# Reading One Face of an Acyltransferase, Mutation by Mutation

## The target and the patch under study

Our target is an acyltransferase from Micrococcales, and the sequence shown may be only one domain of it. Enzymes of this class move an acyl group from a donor molecule to an acceptor. The binder is a minibinder of 92 residues. Everything we look at here, structures and outcomes alike, is computed; nothing has been measured at the bench.

Target sequence: MEHRAPVFQNEGTIHFGDRAEFSGAEARSFIRAIGGAVIEVGNRSYMNSGVTLTAVERIVIGDDVKLGSFVAISDYGSHELFAGSGIVRAPVVIGNNVWIGRGSFVMPGVTIGDNSVIGAGSVVTKDIPANSVAFGSPARVTKTLPETSAPRR

Starting binder: MSKEEKLERLEEMLEKNKKMIKKYPDYLTGEQKDLLYEDAIDFGVNYARLDIPEEEKQKLKEEVAKHRDDVDKAIDIIRKTLREVIEREFSR

In silico complex, binder last:
């Protein structure tokens, strides 16, 4: 099976941590930093086939993140996509150890907290807390686990 | 990619997926669990660069769905099937 490299449009900064990878098995990924934008992908993160990252300002993806095939993340959008929002540009932050299920969209300005799972085919329009499961269009949080706190310090 | 490297990458990915699924065992619908296992299969196949016929992959997805509420079993079925694919690739 041939794995094709992502298509890059880098007018800013695109940085990948150690062992960060993109699959090209089914479709090429597109990674675009437009107009001085910043895209950071942390260590050991894996993006499956056909992922699209498009930044006009900033997309930050943490360590050990898994993006399913055809996940799309954008820090800008038109008003048609965000009825009543008026937000055109807003950074996206994906925490560590996040799994974003196949075919999901992450909208501008969203922060997804550490250790969270986004179900397949979701449209994430609002922040998702750490240690949470969310899915749907729009995504709804169905469970948030308490943060692990140990009195070891 | 060597046989040993494919086996290591497959196991790494399956263990990561297993941990995340076990973290949230009762908080997804049945359909969403099935989709998450399908996603896990796709990660395993692509991360270990396996060559598996689409019909065989689809059968695996259907078999895993029969065990959606037993994460250990579901992941073991994926592991067994994908390891067999690796063995087959390197015997012929």
């Amino acid at each position: 099976m041939e794995h094709r490299a992502p298509v890059f449009q880098n007018e800013g900064t695109i940085h990948f941590g150690d062992r960060a990878e993109f699959s090209g098995a089914e479709a090429r990924s597109f990674i675009r930093a437009i107009g001085g934008a910043v895209i950071e992908v942390g260590n050991r993160s894996y993006m499956n086939s056909g992922v699209t990252l498009t930044a006009v300002e900033r997309i930050v993806i943490g360590d050990d993140v898994k993006l399913g095939s055809f996940v799309a993340i954008s820090d800008y959008g038109s008003h048609e996509l965000f009825a009543g929002s008026g937000i055109v540009r807003a950074p996206v932050v994906i925490g560590n150890n996040v799994w974003i299920g196949r075919g999901s969209f992450v909208m501008p300005g969203v922060t997804i907290g550490d250790n969270s799972v986004i179900g397949a085919g979701s449209v994430v329009t609002k922040d998702i807390p750490a240690n949470s499961v969310a899915f749907g269009s729009p995504a709804r949080v169905t469970k948030t686990l308490p943060e692990t706190s140990a009195p070891r310090r | 990619m060597s046989k040993e490297e494919k086996l290591e990458r497959l196991e790494e990915m399956l263990e990561k997926n297993k941990k995340m699924i076990k973290k949230y065992p009762d908080y997804l619908t049945g359909e969403q669990k099935d989709l998450l296992y399908e996603d896990a299969i796709d990660f395993g196949v692509n991360y270990a660069r396996l060559d598996i016929p689409e019909e065989e992959k689809q059968k695996l997805k259907e078999e895993v769905a029969k065990h959606r509420d037993d994460v250990d079993k579901a992941i073991d079925i994926i592991r067994k099937t994908l390891r067999e694919v690796i063995e087959r690739e390197f015997s012929r």

Let's get oriented on the target. The patch mixes loops with a few strand residues. W99 gives it a broad aromatic surface. Around W99 sit charged residues, K66 and R102 among them, and the polar N48. Further along come N115, V117 and A120, then N131, S132, V133 and F135, with L145 near the chain's end.

The binder covers this patch mostly with two helices. From helix 1, M13, N17, M20, I21 and Y24 face the target. From helix 2 come L36, D39, D42, F43 and N46. A loop between the helices carries Y27 and L28. We change the binder, never the target, and each mutant is judged against the incumbent, the best design so far.

## Around A120, W99 and R102

We begin in helix 2 with L35E. This mutant comes out ahead in the prediction and becomes the incumbent. L35 rests against the target's A120, and E35 does too, so the local contact hardly changes. A few modelled contacts elsewhere even disappear, including a salt bridge from the binder's E12 to the target's R19. The contacts don't explain the gain. Perhaps a charged side chain simply suits a position that is only partly covered.

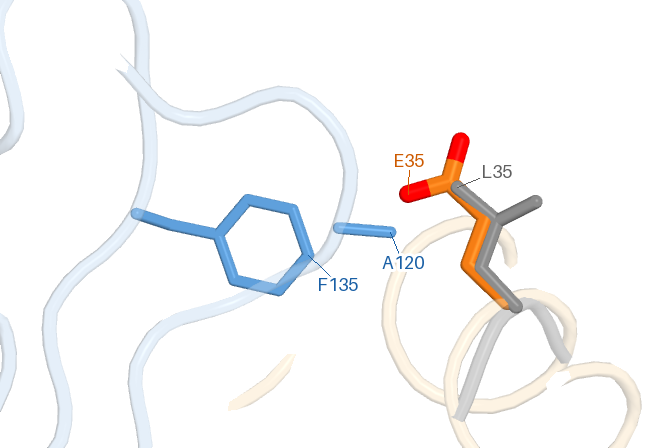
L35E in close-up, with the old side chain gray, the new one orange, and the target's A120 and F135 blue. The close-ups each come from a single predicted structure, whose polar contacts are dashed; the text follows the consensus of the predictions, so the two can differ.

Next, two mutations in helix 1 arrive together: N17H + I21L. The prediction puts this mutant level with the incumbent, which stays. Both original residues lie against the target's W99, and so do both replacements. That surface apparently accepts a histidine or a leucine, at least as a pair. In the model, the binder's F43 loses its own contact with W99, and K16 comes near the target's K66, a like charge.

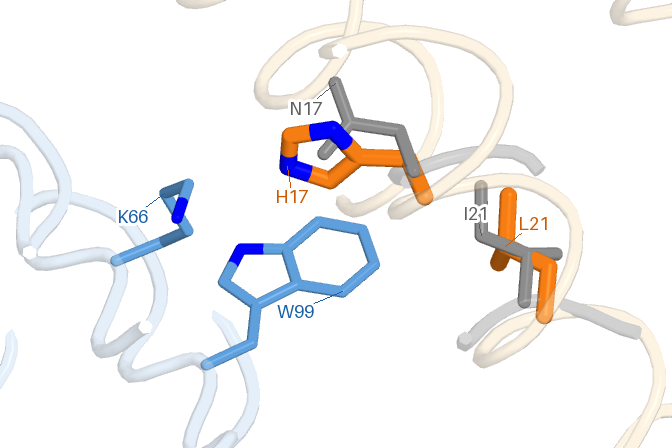
N17H and I21L in close-up, with the target's K66 and W99.

Now helix 2 again, and D39S. This one comes out far behind in the prediction, and the incumbent is kept. D39 is busy: its side chain hydrogen-bonds to the target's W99 and to the backbone of R102, and it lies against both residues. With S39, the model can't settle on a reliable placement, so we have no new contacts to read. A likely reason is the lost negative charge, which suits a site beside an arginine.

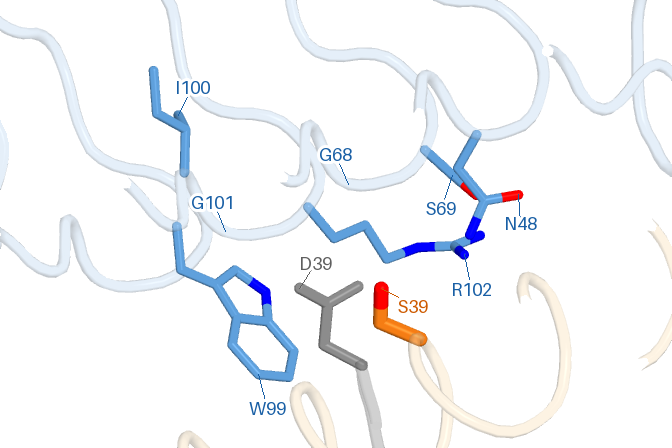
D39S in close-up, with the target's N48, G68, S69, W99, I100, G101 and R102.

## Toward N131 and L145, then R102 again

The next mutant joins K23R, in helix 1, with L28M, in the following loop. It comes out ahead in the prediction, and both mutations are carried forward. K23 touches the target's L145. R23 instead rests on N115 and hydrogen-bonds to N131. L28 touches F135, while M28 reaches both V133 and F135. Arginine's larger polar group may help among these polar residues, but the mutations came as a pair, so neither can claim the credit.

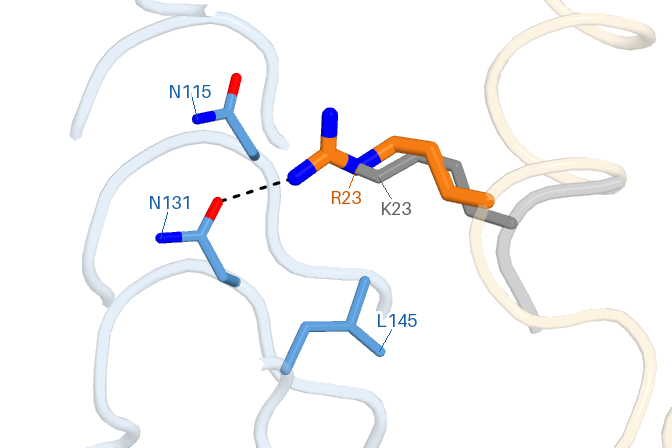
K23R in close-up, with the target's N115, N131 and L145.

Back to position 39, this time with D39R. The mutant falls far behind in the prediction, and the incumbent remains. The aspartate's links to W99 and R102 are at stake again, and again no dependable pose emerges. Here the charge is not just removed but reversed, and an arginine facing the target's R102 would probably be repelled.

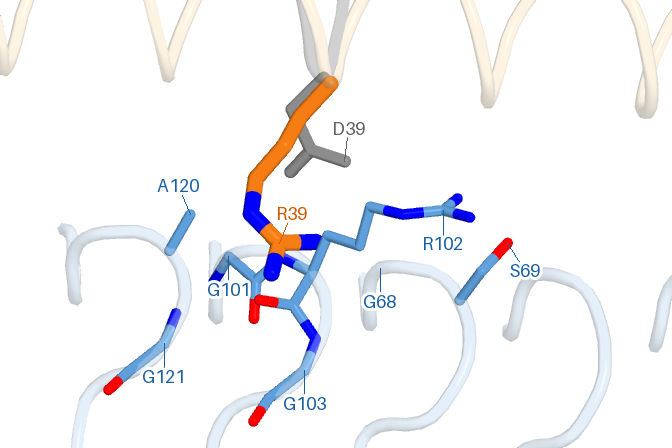
D39R laid onto the earlier design's pose, with the target's G68, S69, G101, R102, G103, A120 and G121.

## The K66 side and the E21 edge

We move to the other end of the patch with K16R + Y47S, one mutation in each helix. This mutant comes out behind in the prediction and is set aside. K16 makes only slight contact with the target's R44 and D64. R16 does more: its side chain hydrogen-bonds to the backbone of both and lies against K66, though that puts two positive charges close together. Meanwhile Y47 gives up its hydrogen bond to the target's R19, and S47 keeps only a smaller contact at Y46. Either change could be the cost.

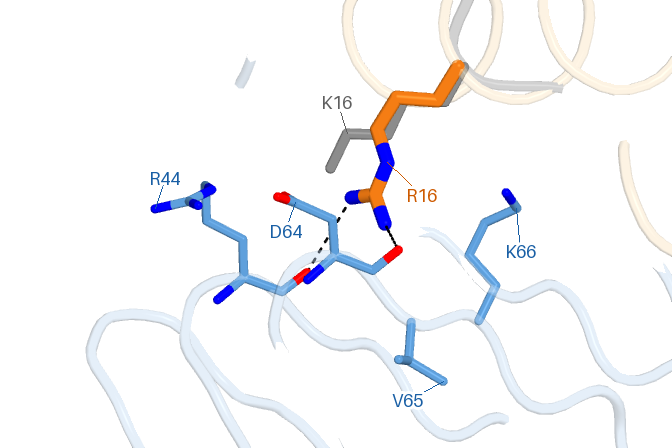
K16R in close-up, with the target's R44, D64, V65 and K66.

Two helix 1 mutations follow: M13L + I21K. In the prediction this mutant lands far behind, so the incumbent stands. M13 lies over the target's Y46 and K66, and I21 lies against W99. The modelled pose for the mutant is too uncertain to show what replaces them. Putting a charged lysine where a greasy side chain meets W99 is a plausible culprit, but the pair doesn't let us separate it from M13L.

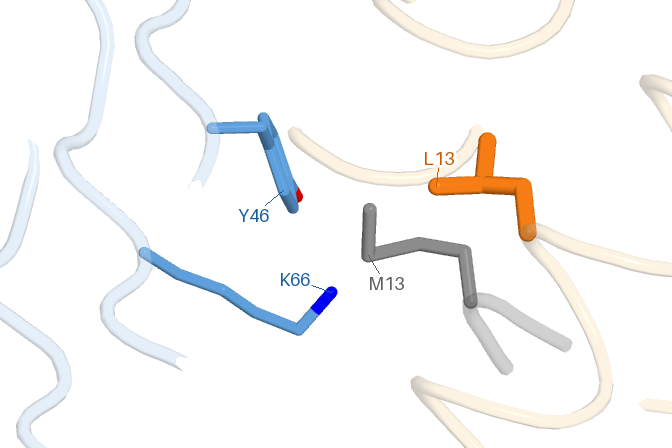
M13L in close-up, with the target's Y46 and K66.

What about R9T + N46M? It too comes out far behind in the prediction, and neither mutation is kept. R9, in helix 1, forms a salt bridge with the target's E21; N46, in helix 2, hydrogen-bonds to N48. Threonine has no charge to offer E21, and methionine can't replace the amide's polar contact. Either loss might matter, and without a trustworthy pose we can't divide the blame.

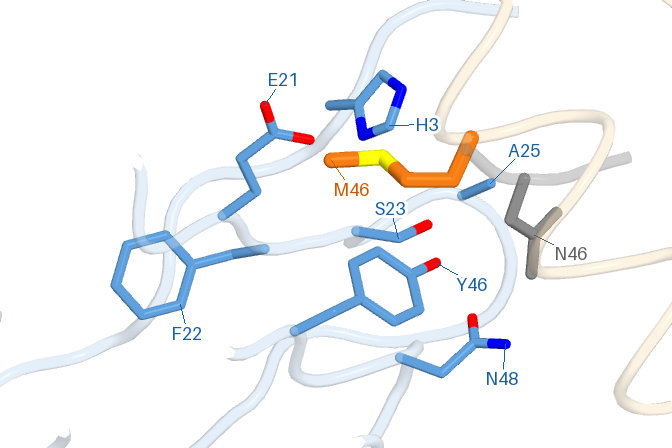
N46M in close-up, with the target's H3, E21, F22, S23, A25, Y46 and N48.

Position 39 returns with D39P. The prediction places it far behind, and the aspartate stays. The same contacts with W99 and R102 are in play, and once more the model offers no firm placement. Proline, like serine and arginine, lacks the acid that can pair with R102, which probably accounts for at least part of the drop.

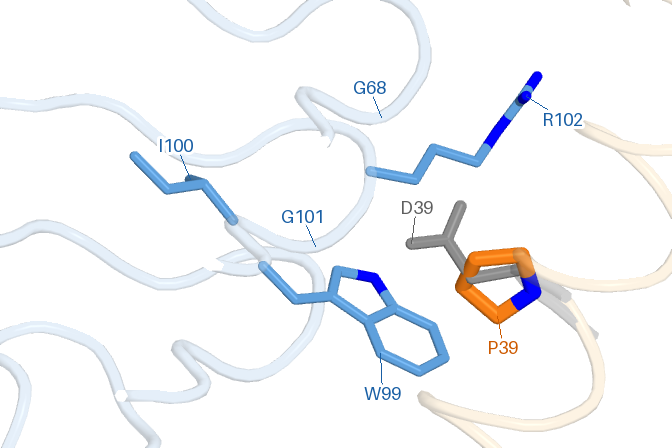
D39P laid onto the earlier design's pose, with the target's G68, W99, I100, G101 and R102.

Now K16 on its own, as K16I. This mutant comes out far behind in the prediction, a striking result for a residue that only grazes the target's R44 and D64. The incumbent keeps its lysine. The predicted pose is unreliable, so the contacts can't tell us why. One possibility is that a greasy side chain is poorly suited to such a charged neighborhood.

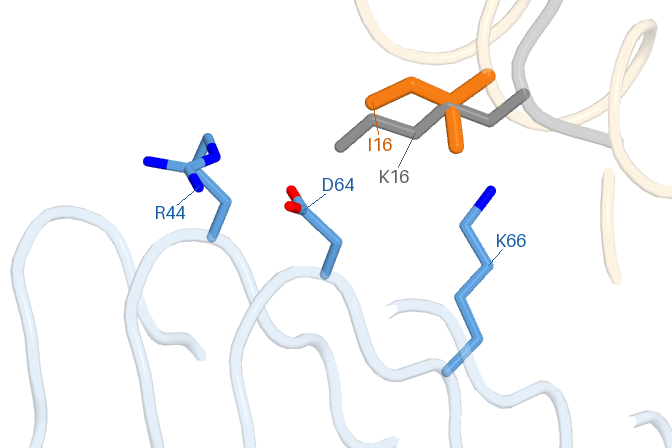
K16I in close-up, with the target's R44, D64 and K66.

## From the far strands to the center at W99

Next comes Y24A, in helix 1, with R49H, in a loop. The pair comes out behind in the prediction, and the incumbent stays. Y24 is a major contact: its side chain hydrogen-bonds to the backbone of the target's N115 and S132 and covers V117, N131, S132, V133 and L145. A24 just grazes L145. At the other site, R49 loses a salt bridge with E21, while H49 rests on H3. The loss of the large aromatic side chain looks costly, though R49H may contribute.

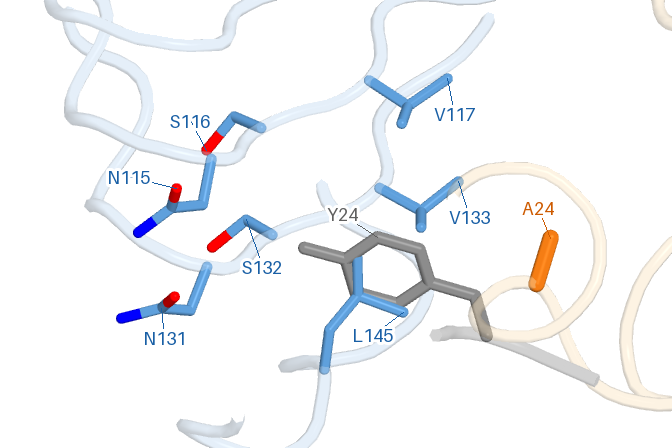
Y24A in close-up, with the target's N115, S116, V117, N131, S132, V133 and L145.

In helix 2, we try A40F. It comes out far behind in the prediction and is dropped. A40 has only a light touch on the target's W99. An extra aromatic ring might sound attractive there, yet the model finds no placement it can stand behind. The simplest inference is size: phenylalanine is much bulkier than alanine, and the space beside W99 may not hold it.

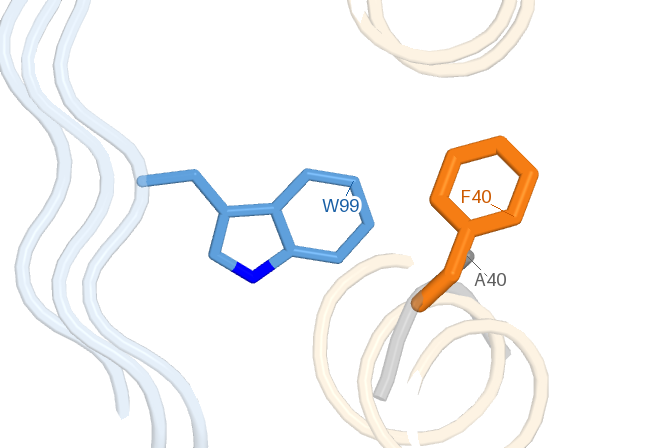
A40F laid onto the earlier design's pose, with the target's W99.

Nearby, still in helix 2, is L36Y. This mutant also finishes far behind in the prediction, leaving L36 in place. Here there are contacts to compare. L36 lies against the target's W99, V117 and F135. Y36 keeps the first two, loses F135, and gains a side-chain hydrogen bond to the backbone of G119. The binder's Y24 also loses some of its hold on N131 and S132. A larger, more polar side chain probably disturbs this greasy spot more than one new hydrogen bond repays.

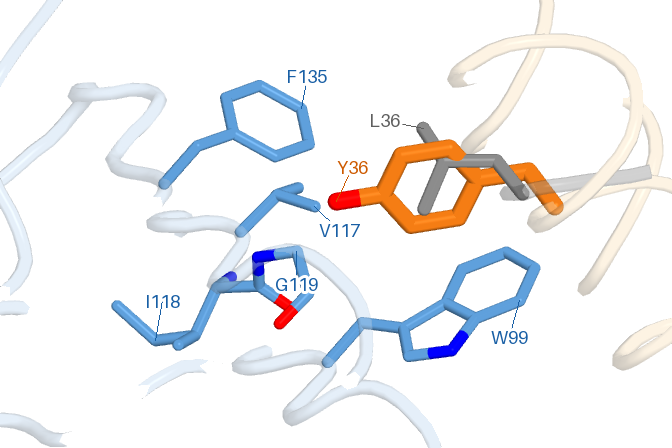
L36Y in close-up, with the target's W99, V117, I118, G119 and F135.

## Along K66, N48 and the helix 1 end

K16 comes up again, as K16N. The mutant comes out far behind in the prediction, and the lysine remains. This time the binder sits differently on the target. N16 hydrogen-bonds through its backbone to the target's N10 and through its side chain to the backbone of G12, well away from the old neighbors R44 and D64. Asparagine is polar but uncharged, so the lost positive charge may matter here.

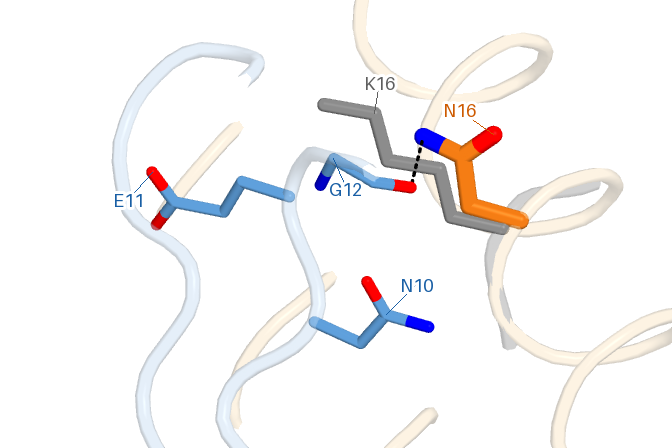
K16N, with the old binder laid onto the new pose, and the target's N10, E11 and G12.

One position along helix 1 is N17S. It comes out ahead in the prediction, and S17 joins the incumbent. N17 hydrogen-bonds to the target's K66 and lies against W99; S17 does both as well. Some contacts shift elsewhere, with E12 losing its salt bridge to R19. The local contacts don't account for the gain, though a smaller polar side chain evidently suffices here in the model.

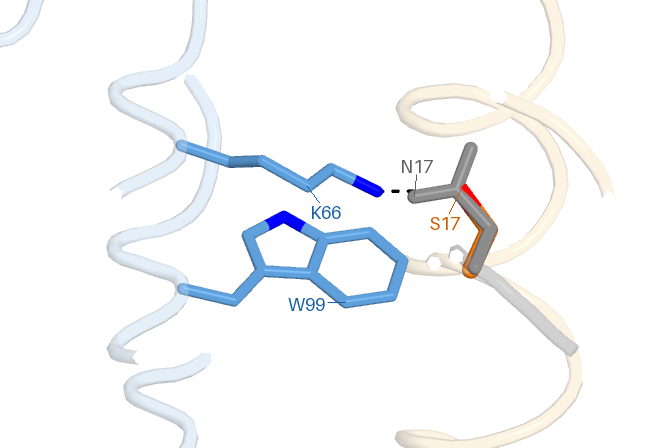
N17S in close-up, with the target's K66 and W99.

Over in helix 2 we take N46S alone. The prediction calls it even with the incumbent, which therefore keeps N46. The asparagine hydrogen-bonds to the target's N48 and rests on it. The serine hydrogen-bonds to both Y46 and N48. Both side chains are polar, and that shared property may be why the swap changes so little.

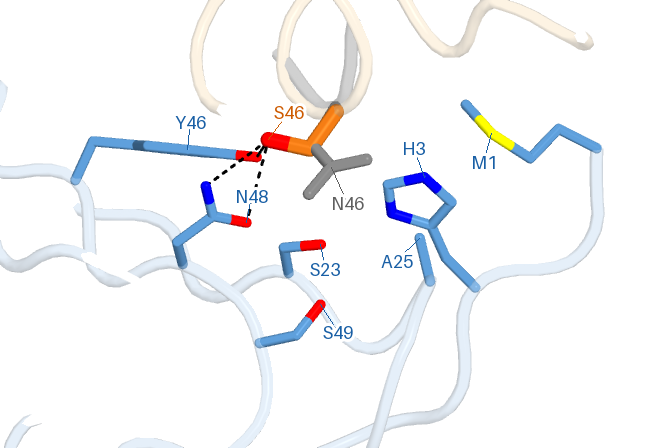
N46S in close-up, with the target's M1, H3, S23, A25, Y46, N48 and S49.

Then a pair, R23M + F43Y, one mutation in each helix. It comes out far behind in the prediction, and neither is adopted. R23 hydrogen-bonds to the target's N131 and to the backbone of N115. F43 covers a wide area: Y46, N48, K66, L67, G68 and W99. No credible pose replaces these contacts. Methionine loses arginine's charge and tyrosine adds a polar group to a greasy ring, but the pair hides which one hurts.

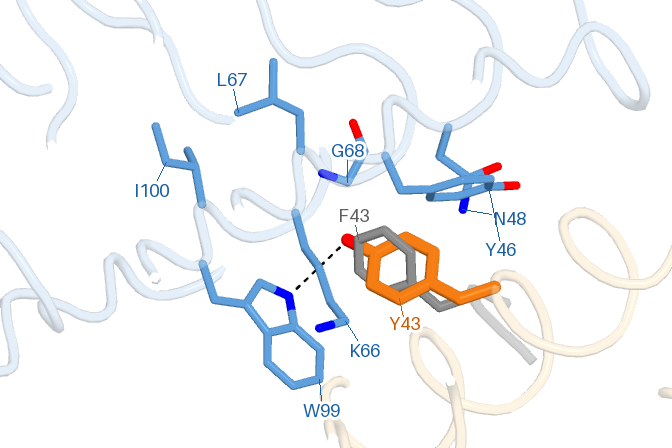
F43Y in close-up, with the target's Y46, N48, K66, L67, G68, W99 and I100.

Finally, we look at P25A, near the end of helix 1. This mutant comes out ahead in the prediction and is kept. Neither P25 nor A25 has a steady contact with the target, so the gain can't be read from this position's contacts. Nearby, M20 and Y27 shift slightly. A reasonable inference is that alanine sits more comfortably in a helix than proline does.

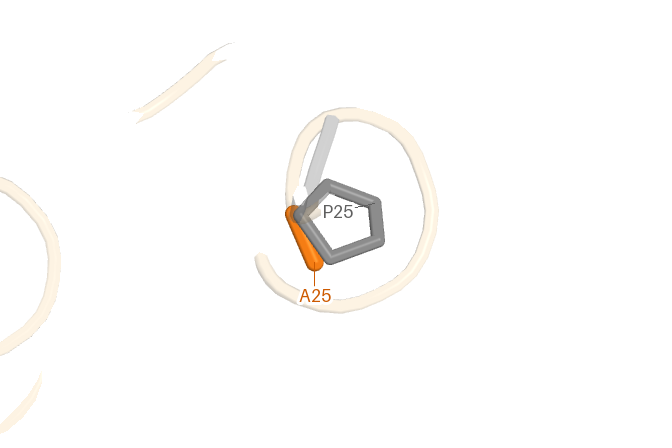
P25A in close-up, with no target residue close enough to be drawn.

That leaves the P25A mutant as the overall best. It carries N17S, K23R, P25A, L28M and L35E, and it comes out far ahead of the starting design in the prediction.

Final binder: MSKEEKLERLEEMLEKSKKMIKRYADYMTGEQKDELYEDAIDFGVNYARLDIPEEEKQKLKEEVAKHRDDVDKAIDIIRKTLREVIEREFSR

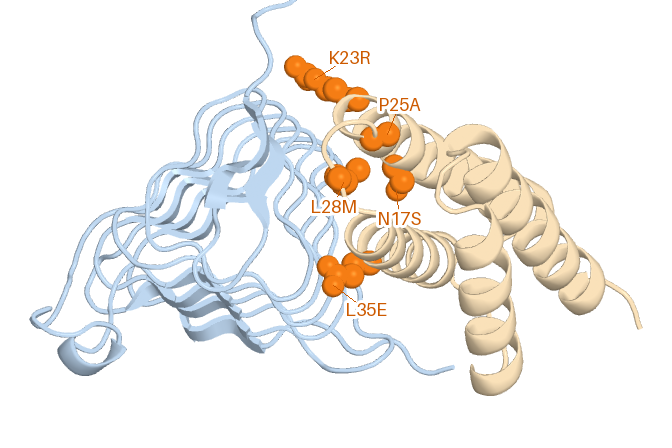
The whole final complex, with the target pale blue, the binder pale orange, and side chains that differ from the start shown as orange spheres.

## What this target wants from a binder

The predictions favor an acid at position 39, beside the target's W99 and R102. Serine, arginine and proline each fail there alone, making this the clearest lesson of the set. D42, which forms a salt bridge with R102, fits the same picture, but it is never tested.

Around W99, they favor a greasy L36 and a small A40; a tyrosine at the first and a phenylalanine at the second each fall far behind alone. F43 and I21 also cover W99, but their unfavorable swaps came in pairs, so their individual importance is less certain. Position 17 is more forgiving: serine does well, and histidine holds level alongside I21L.

Near R44, D64 and K66, keep the lysine at 16. Isoleucine and asparagine each fail alone, while arginine falls behind only in company with Y47S. At N48, a small polar side chain at position 46 works, whether asparagine or serine.

Toward N115, N131 and S132, the predictions lean toward a large aromatic Y24 and an arginine at 23, with methionine at 28 reaching V133 and F135. All three rest on paired mutations, so hold them loosely.

Avoid losing the acid at 39, crowding W99 from position 40, or removing the positive charge at 16. And look beyond direct contacts: E35 and A25 both help in the prediction, though neither gains a contact with the target.